# Minibinder variants against a Rhizobium DUF982 domain-containing protein

The binder covers a mostly helical surface of a DUF982 domain-containing protein from Rhizobium. Two target helices present nonpolar side chains among charged ones, and the loop between them carries a pair of aspartates.

Target sequence: MIQQNRAGFEPLVLVVPGEQTYRRVASLRQAAEALLIAWPSDDGEEYMDAVKTCFDAMQGKLTAVEARAAFVRAAVEAGLPIIAMVASAGEIDSRGPERRFRR

Starting binder sequence: SMFTDKELLKMANRFIKVFDYAGADAETIAENVFLFAVDLGSPEEDLRTFKRLLDKRLEEIANQ

In silico complex, binder last:
């Protein structure tokens, strides 16, 4: 595993009821798209913070880690399930197929 | 076109709402919304539609 995550946005999976699909969110761009297009509402305080924070991170003013944290708070506020991928996906112990549910 | 006009309008309105809530002025909002659309890789047609929608919205805000 690289000692530092250059992408900075640890992957997660968002469940959006209106789409009847999962959304993988692994970048600032994907997070912003989910917030602006797929979100069920646009009037939550955490939602508004997440949109601004994602944009600021895309402009290099904040980190992707900060944007991800804001995104998660917005999902909790909206009642959207989030499935966090194991932080070390592609790390040491799981080299085989996608056995992400193993420890 | 990568996004429908409805999707572009939704994005523009949501972005405007967020930055208005954060206290940004109309000119800053217009610039940030346009930069965001460019960062998404929107084709030129979508950018023109986006700018047209944005200019209309700024006019509405200025007339309040």
């Amino acid at each position: 595993m690289i000692q530092q995550n250059r992408a900075g946005f640890e992957p997660l999976v968002l469940v959006v009821p209106g789409e009847q699909t999962y959304r993988r969110v692994a970048s600032l761009r994907q997070a912003a798209e989910a917030l602006l297009i797929a979100w069920p509402s646009d009037d939550g305080e955490e939602y508004m913070d997440a949109v601004k924070t994602c944009f600021d991170a895309m402009q290099g003013k904040l980190t992707a880690v900060e944007a991800r944290a804001a995104f998660v708070r917005a999902a909790v506020e909206a009642g959207l399930p989030i499935i966090a991928m194991v932080a070390s996906a592609g790390e040491i112990d799981s080299r085989g197929p996608e056995r992400r549910f193993r420890r | 076109s990568m996004f429908t006009d409805k999707e572009l309008l939704k994005m523009a309105n949501r972005f405007i709402k967020v930055f208005d809530y954060a206290g940004a002025d109309a000119e800053t909002i217009a610039e940030n919304v346009f930069l965001f659309a460019v960062d998404l890789g929107s084709p030129e047609e979508d950018l023109r539609t986006f700018k047209r929608l944005l200019d209309k919205r700024l006019e509405e805000i200025a007339n309040q």

On the target, the helical stretches run from Arg29 to Ala38 and from Glu45 to Gln59, with Trp39 to Asp43 in the loop. The 64-residue binder faces them with its first two helices. All structures and binding effects here come from computation rather than measurement. Each mutant is compared with the parent sequence, meaning the best design at that point.

## N32Y

This mutant ranks about level with the parent sequence and is not kept. Asn32, in the binder's second helix, lies against target Phe55, and tyrosine does the same. The aromatic ring finds no additional steady partner.

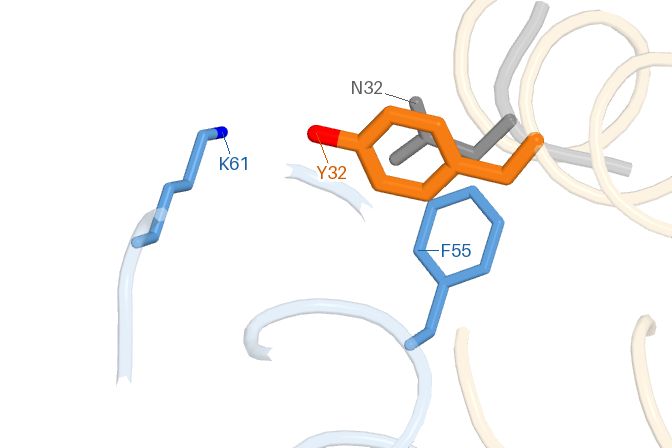
N32Y beside target Phe55 and Lys61, with the old side chain in gray, the new one in orange and target residues in blue. These views use one predicted model apiece and draw its polar contacts as dashes; the description keeps to bonds found in a majority of the models.

## K17V and V18Y

Predicted binding is far weaker. In the binder's first helix, Lys17 forms a salt bridge with target Asp42 and touches Met48, while binder Val18 sits against target Met48 and Val51. The mutant cannot be placed reliably on the target. Losing the charge or crowding the valine's site could be responsible, but the pair does not separate these effects.

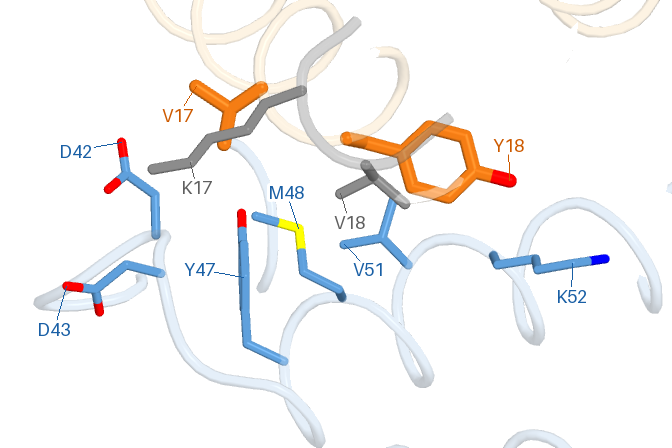
K17V and V18Y with target Asp42, Asp43, Tyr47, Met48, Val51 and Lys52.

## F15K

The lysine mutant ranks far worse. Phe15, in the binder's first helix, rests against target Phe55, and after the change the model finds no dependable bound arrangement. A charged amine is probably costly in this nonpolar setting, where it would give up water with little compensation.

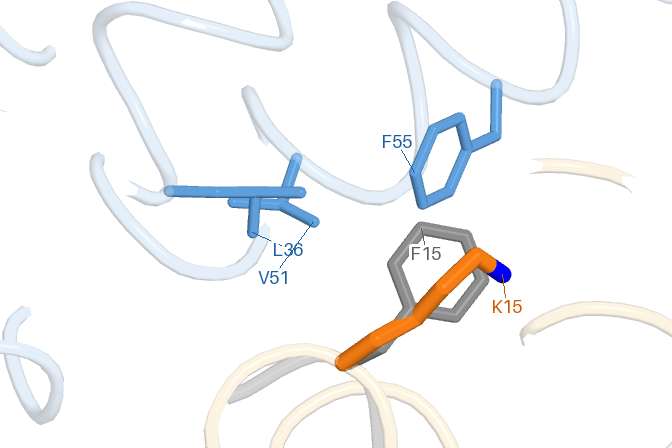
F15K shown with target Leu36, Val51 and Phe55.

## M11L and L40M

Together these changes make predicted binding much weaker. Met11 in the binder's first helix contacts target Leu36 and Ile37, and Leu40 in its second helix contacts target Arg29 and Glu33. The mutant's position is too uncertain to assign new contacts. Both replacements remain nonpolar, which suggests a problem of shape, though neither can be singled out here.

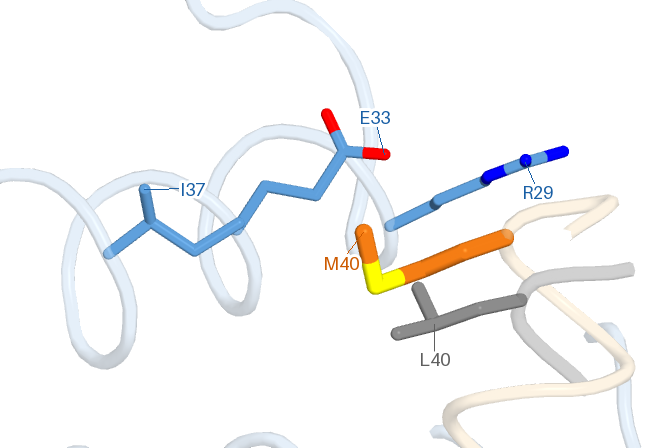
L40M near target Arg29, Glu33 and Ile37.

## A24Y

The ranking hardly moves. Ala24, in a binder loop, has no lasting contact with the target, whereas tyrosine reaches target Lys52. This added contact may be too exposed to contribute much, and the parent sequence keeps alanine.

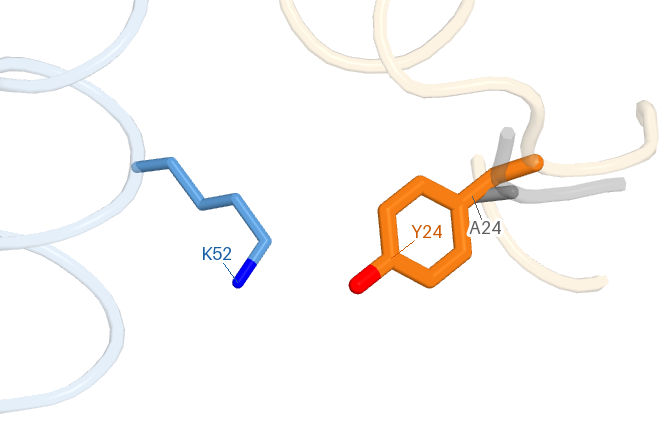
A24Y alongside target Lys52.

## L40W

Predicted binding is essentially unchanged, so binder Leu40 stays. Tryptophan retains leucine's contacts with target Arg29 and Glu33 and adds a hydrogen bond from its backbone to that arginine. The site appears to have room for a large ring without rewarding it.

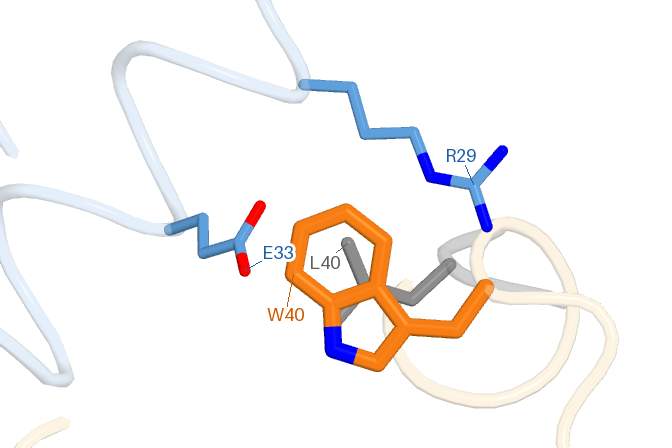
L40W with target Arg29 and Glu33.

## K17R

Arginine ranks about the same as lysine and is not carried forward. At binder position 17, either side chain forms a salt bridge with target Asp42 and lies along target Met48. Both offer a positive charge on a long, flexible stem, which plausibly makes them interchangeable here.

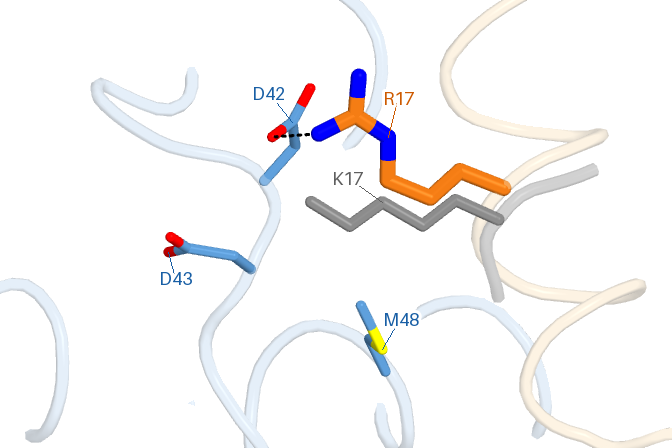
K17R near target Asp42, Asp43 and Met48.

## V18Y and L35N

This pair ranks far worse than the parent sequence. Binder Val18 normally meets target Met48 and Val51, while Leu35, in the binder's second helix, only grazes target Gln59. No reliable complex emerges for the mutant. Both mutants containing V18Y fare badly, hinting that tyrosine is too bulky there, but each carries a second change that could also do harm.

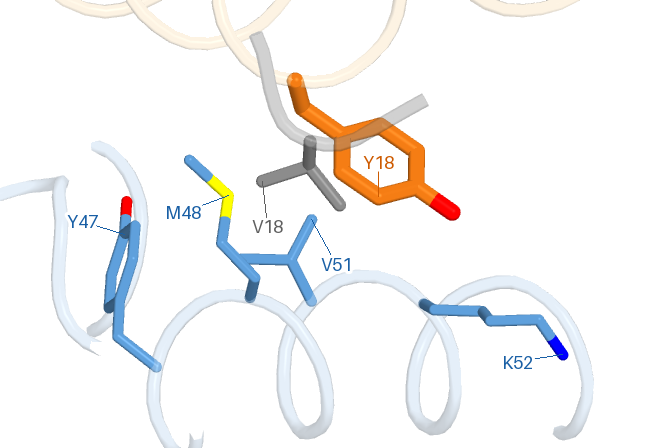
V18Y among target Tyr47, Met48, Val51 and Lys52.

## D39L

Predicted binding is stronger, and this mutant becomes the parent sequence. Asp39, in the binder's second helix, touches target Met58 and makes a hydrogen bond from its backbone to target Arg29. Leucine gives up that bond but settles against both Phe55 and Met58 of the target. Nearby, binder Leu35 gains contact with target Phe55 and Gln59. A hydrocarbon side chain likely suits this nonpolar patch better than a carboxylate does.

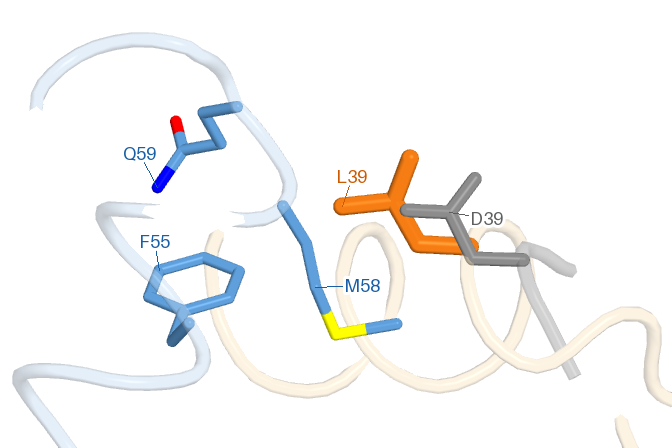
D39L with target Phe55, Met58 and Gln59.

## F3Y and A12V

The double mutant ranks far better, and both changes join D39L in the parent sequence. Phe3, in a loop near the binder's N-terminus, lies against target Glu33 and Ile37. Tyrosine keeps those contacts and adds a hydrogen bond to the glutamate, a natural partner for its hydroxyl. Binder Lys17 also gains contact with target Asp43.

Position 12, in the binder's first helix, makes no steady target contact as alanine or valine. The new hydrogen bond is the most visible explanation, but valine could help within the binder's own fold, so the credit remains with the pair.

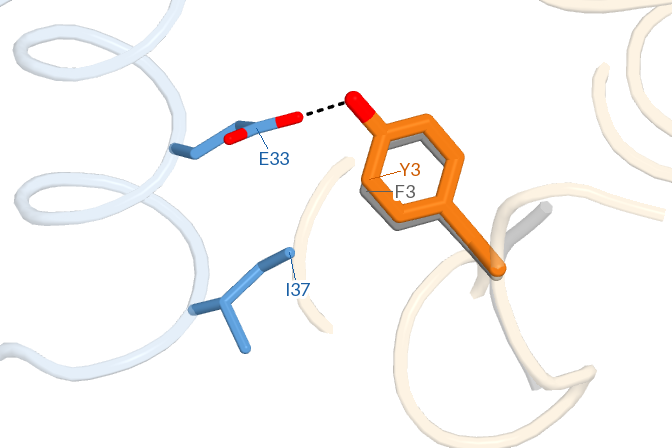
F3Y beside target Glu33 and Ile37.

## F19G

There is little difference in predicted binding, and the change is not kept. Phe19, in the binder's first helix, leans on target Lys52 and Phe55, while glycine holds neither. Binder Lys17 also loses target Asp43, and binder Leu40 loses target Arg29. The contacts do not explain why these losses cost so little.

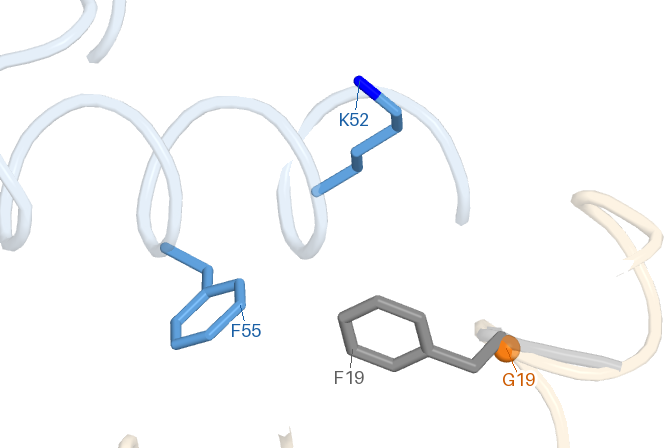
F19G shown with target Lys52 and Phe55.

## L39I and L40Y

With these neighboring changes, predicted binding becomes far weaker. Binder Leu39 contacts target Phe55 and Met58, but isoleucine has no stable partner on the target. Binder Tyr40 preserves the contacts that Leu40 now makes with target Arg29 and Met58, and its backbone gains a hydrogen bond to the arginine. Since tryptophan is tolerated at position 40 in the starting sequence, isoleucine's branching close to the backbone is the likelier problem, although it is not tested alone.

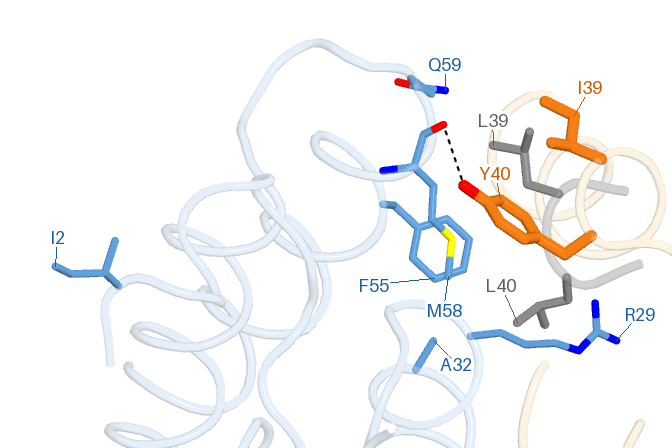
L39I and L40Y with target residues including Arg29, Ala32, Phe55 and Met58.

## M11L

On its own, M11L ranks worse. Leucine touches target Leu36 and Ile37 just as methionine does, and binder Arg14 even gains a hydrogen bond to the backbone of target Leu36. The contacts therefore do not account for the decline. Methionine's flexible, unbranched chain may fit more closely, which would also be consistent with the result for M11L paired with L40M.

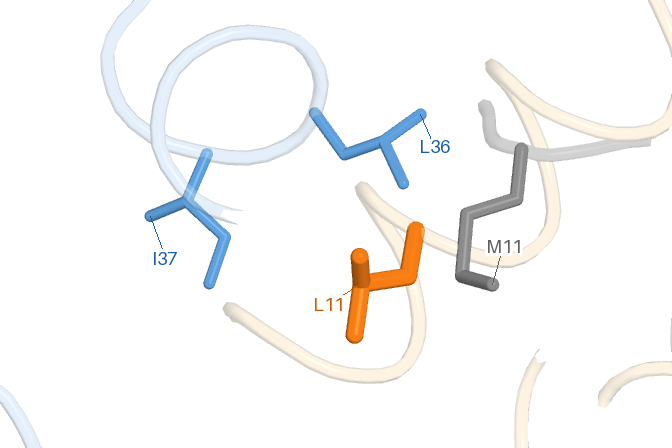
M11L next to target Leu36 and Ile37.

## R14K

Predicted binding is much weaker with lysine. Arg14, in the binder's first helix, donates hydrogen bonds to the target backbone at Leu35 and Trp39, lies against target Leu36, Trp39 and Asp42, and forms a salt bridge with that aspartate. Lysine keeps the bond to Trp39 but loses the one to target Leu35 and the salt bridge. Binder Lys10 also loses its hold on target Ile37. Positive charge alone seems insufficient, probably because arginine's broad guanidinium group can engage several acceptors at once.

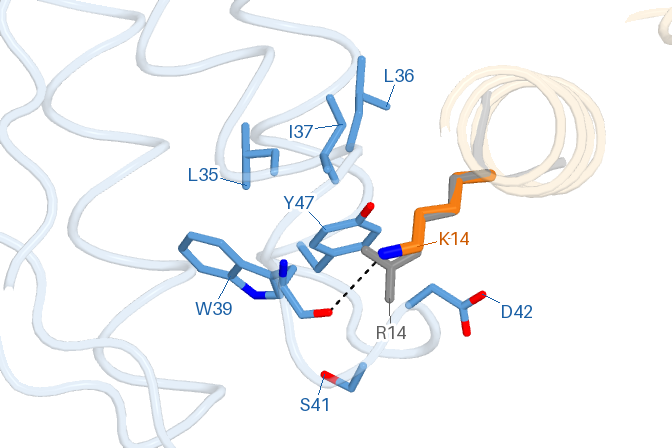
R14K with target residues including Leu35, Leu36, Ile37, Trp39 and Asp42.

## R14N

Asparagine also ranks far worse. It makes a hydrogen bond to the backbone of target Leu36, but the arginine's bonds to target Leu35 and Trp39 and its salt bridge with Asp42 disappear. Binder Lys17 loses contact with target Asp43 as well. The short, neutral amide apparently cannot span this site.

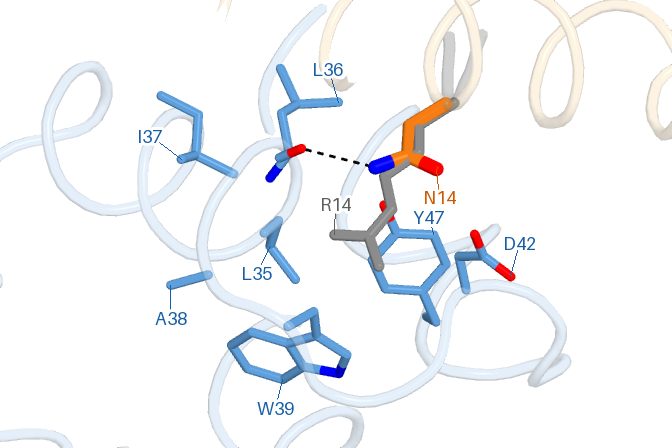
R14N with target residues including Leu35, Leu36, Trp39 and Asp42.

## F15L

This mutant ranks far better and becomes the parent sequence. Going into the change, binder Phe15 contacts target Leu36, and leucine keeps the same partner. Binder Arg14 gains a hydrogen bond to that residue's backbone, but the bond also appears with M11L and so is an incomplete explanation. A smaller side chain that stays nonpolar, unlike lysine, may let the helix sit more comfortably.

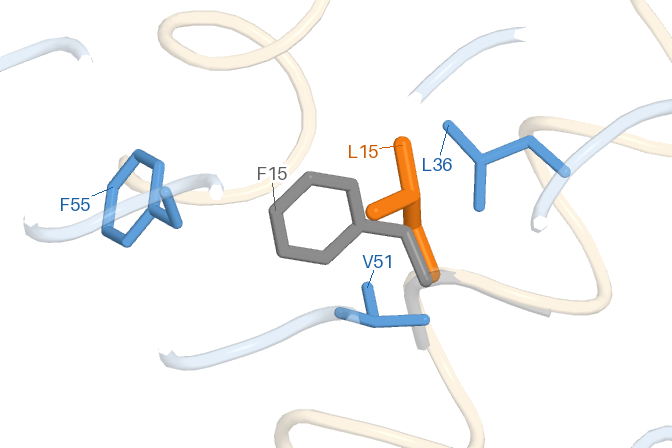
F15L near target Leu36, Val51 and Phe55.

## Y21L

Predicted binding holds about steady, and the parent sequence retains tyrosine. Either residue at this position in the binder's first helix touches target Met48. Target Lys52 trades its contact with binder Phe19 for one with binder Val18, and binder Arg14 loses its hydrogen bond to target Leu36. Neither that bond nor the tyrosine ring appears essential.

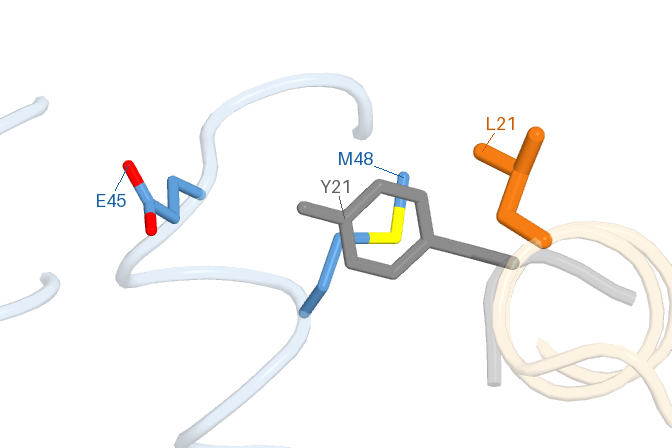
Y21L beside target Glu45 and Met48.

## The resulting design and the target's preferences

The best design carries F3Y, A12V, F15L and D39L. It ranks far better than the starting sequence, and its interface is predicted with confidence.

Final binder sequence: SMYTDKELLKMVNRLIKVFDYAGADAETIAENVFLFAVLLGSPEEDLRTFKRLLDKRLEEIANQ

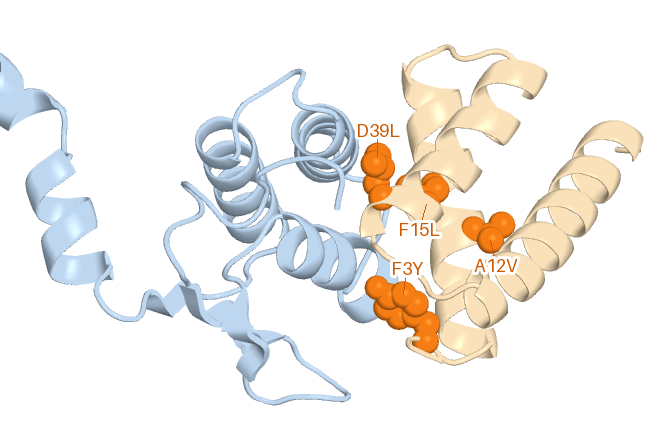
The whole final complex, with the target in pale blue, the binder in pale orange and side chains that differ from the start as orange spheres.

The predictions favor nonpolar coverage of the target's helices. On the binder, that means Met11 against target Leu36 and Ile37, a leucine at position 15, and another at position 39 against target Phe55 and Met58. Binder Val18 covers target Met48 and Val51. Binder Phe36 reaches across both target helices, although its role is not tested by any change.

Around this core, the predictions favor well-placed polar groups, most clearly arginine at binder position 14, which links the target's backbone to its Asp42. Lysine or arginine serves at binder position 17, and binder Tyr3, bonded to target Glu33, is favored in combination with Val12. Binder positions 19, 21, 24 and 32 are indifferent to the replacements tried, and position 40 tolerates tryptophan.

The predictions argue against lysine or asparagine at binder position 14, lysine at 15 and leucine at 11. Tyrosine at 18, loss of the charge at 17 and isoleucine at 39 also look risky, though that evidence comes only from paired changes.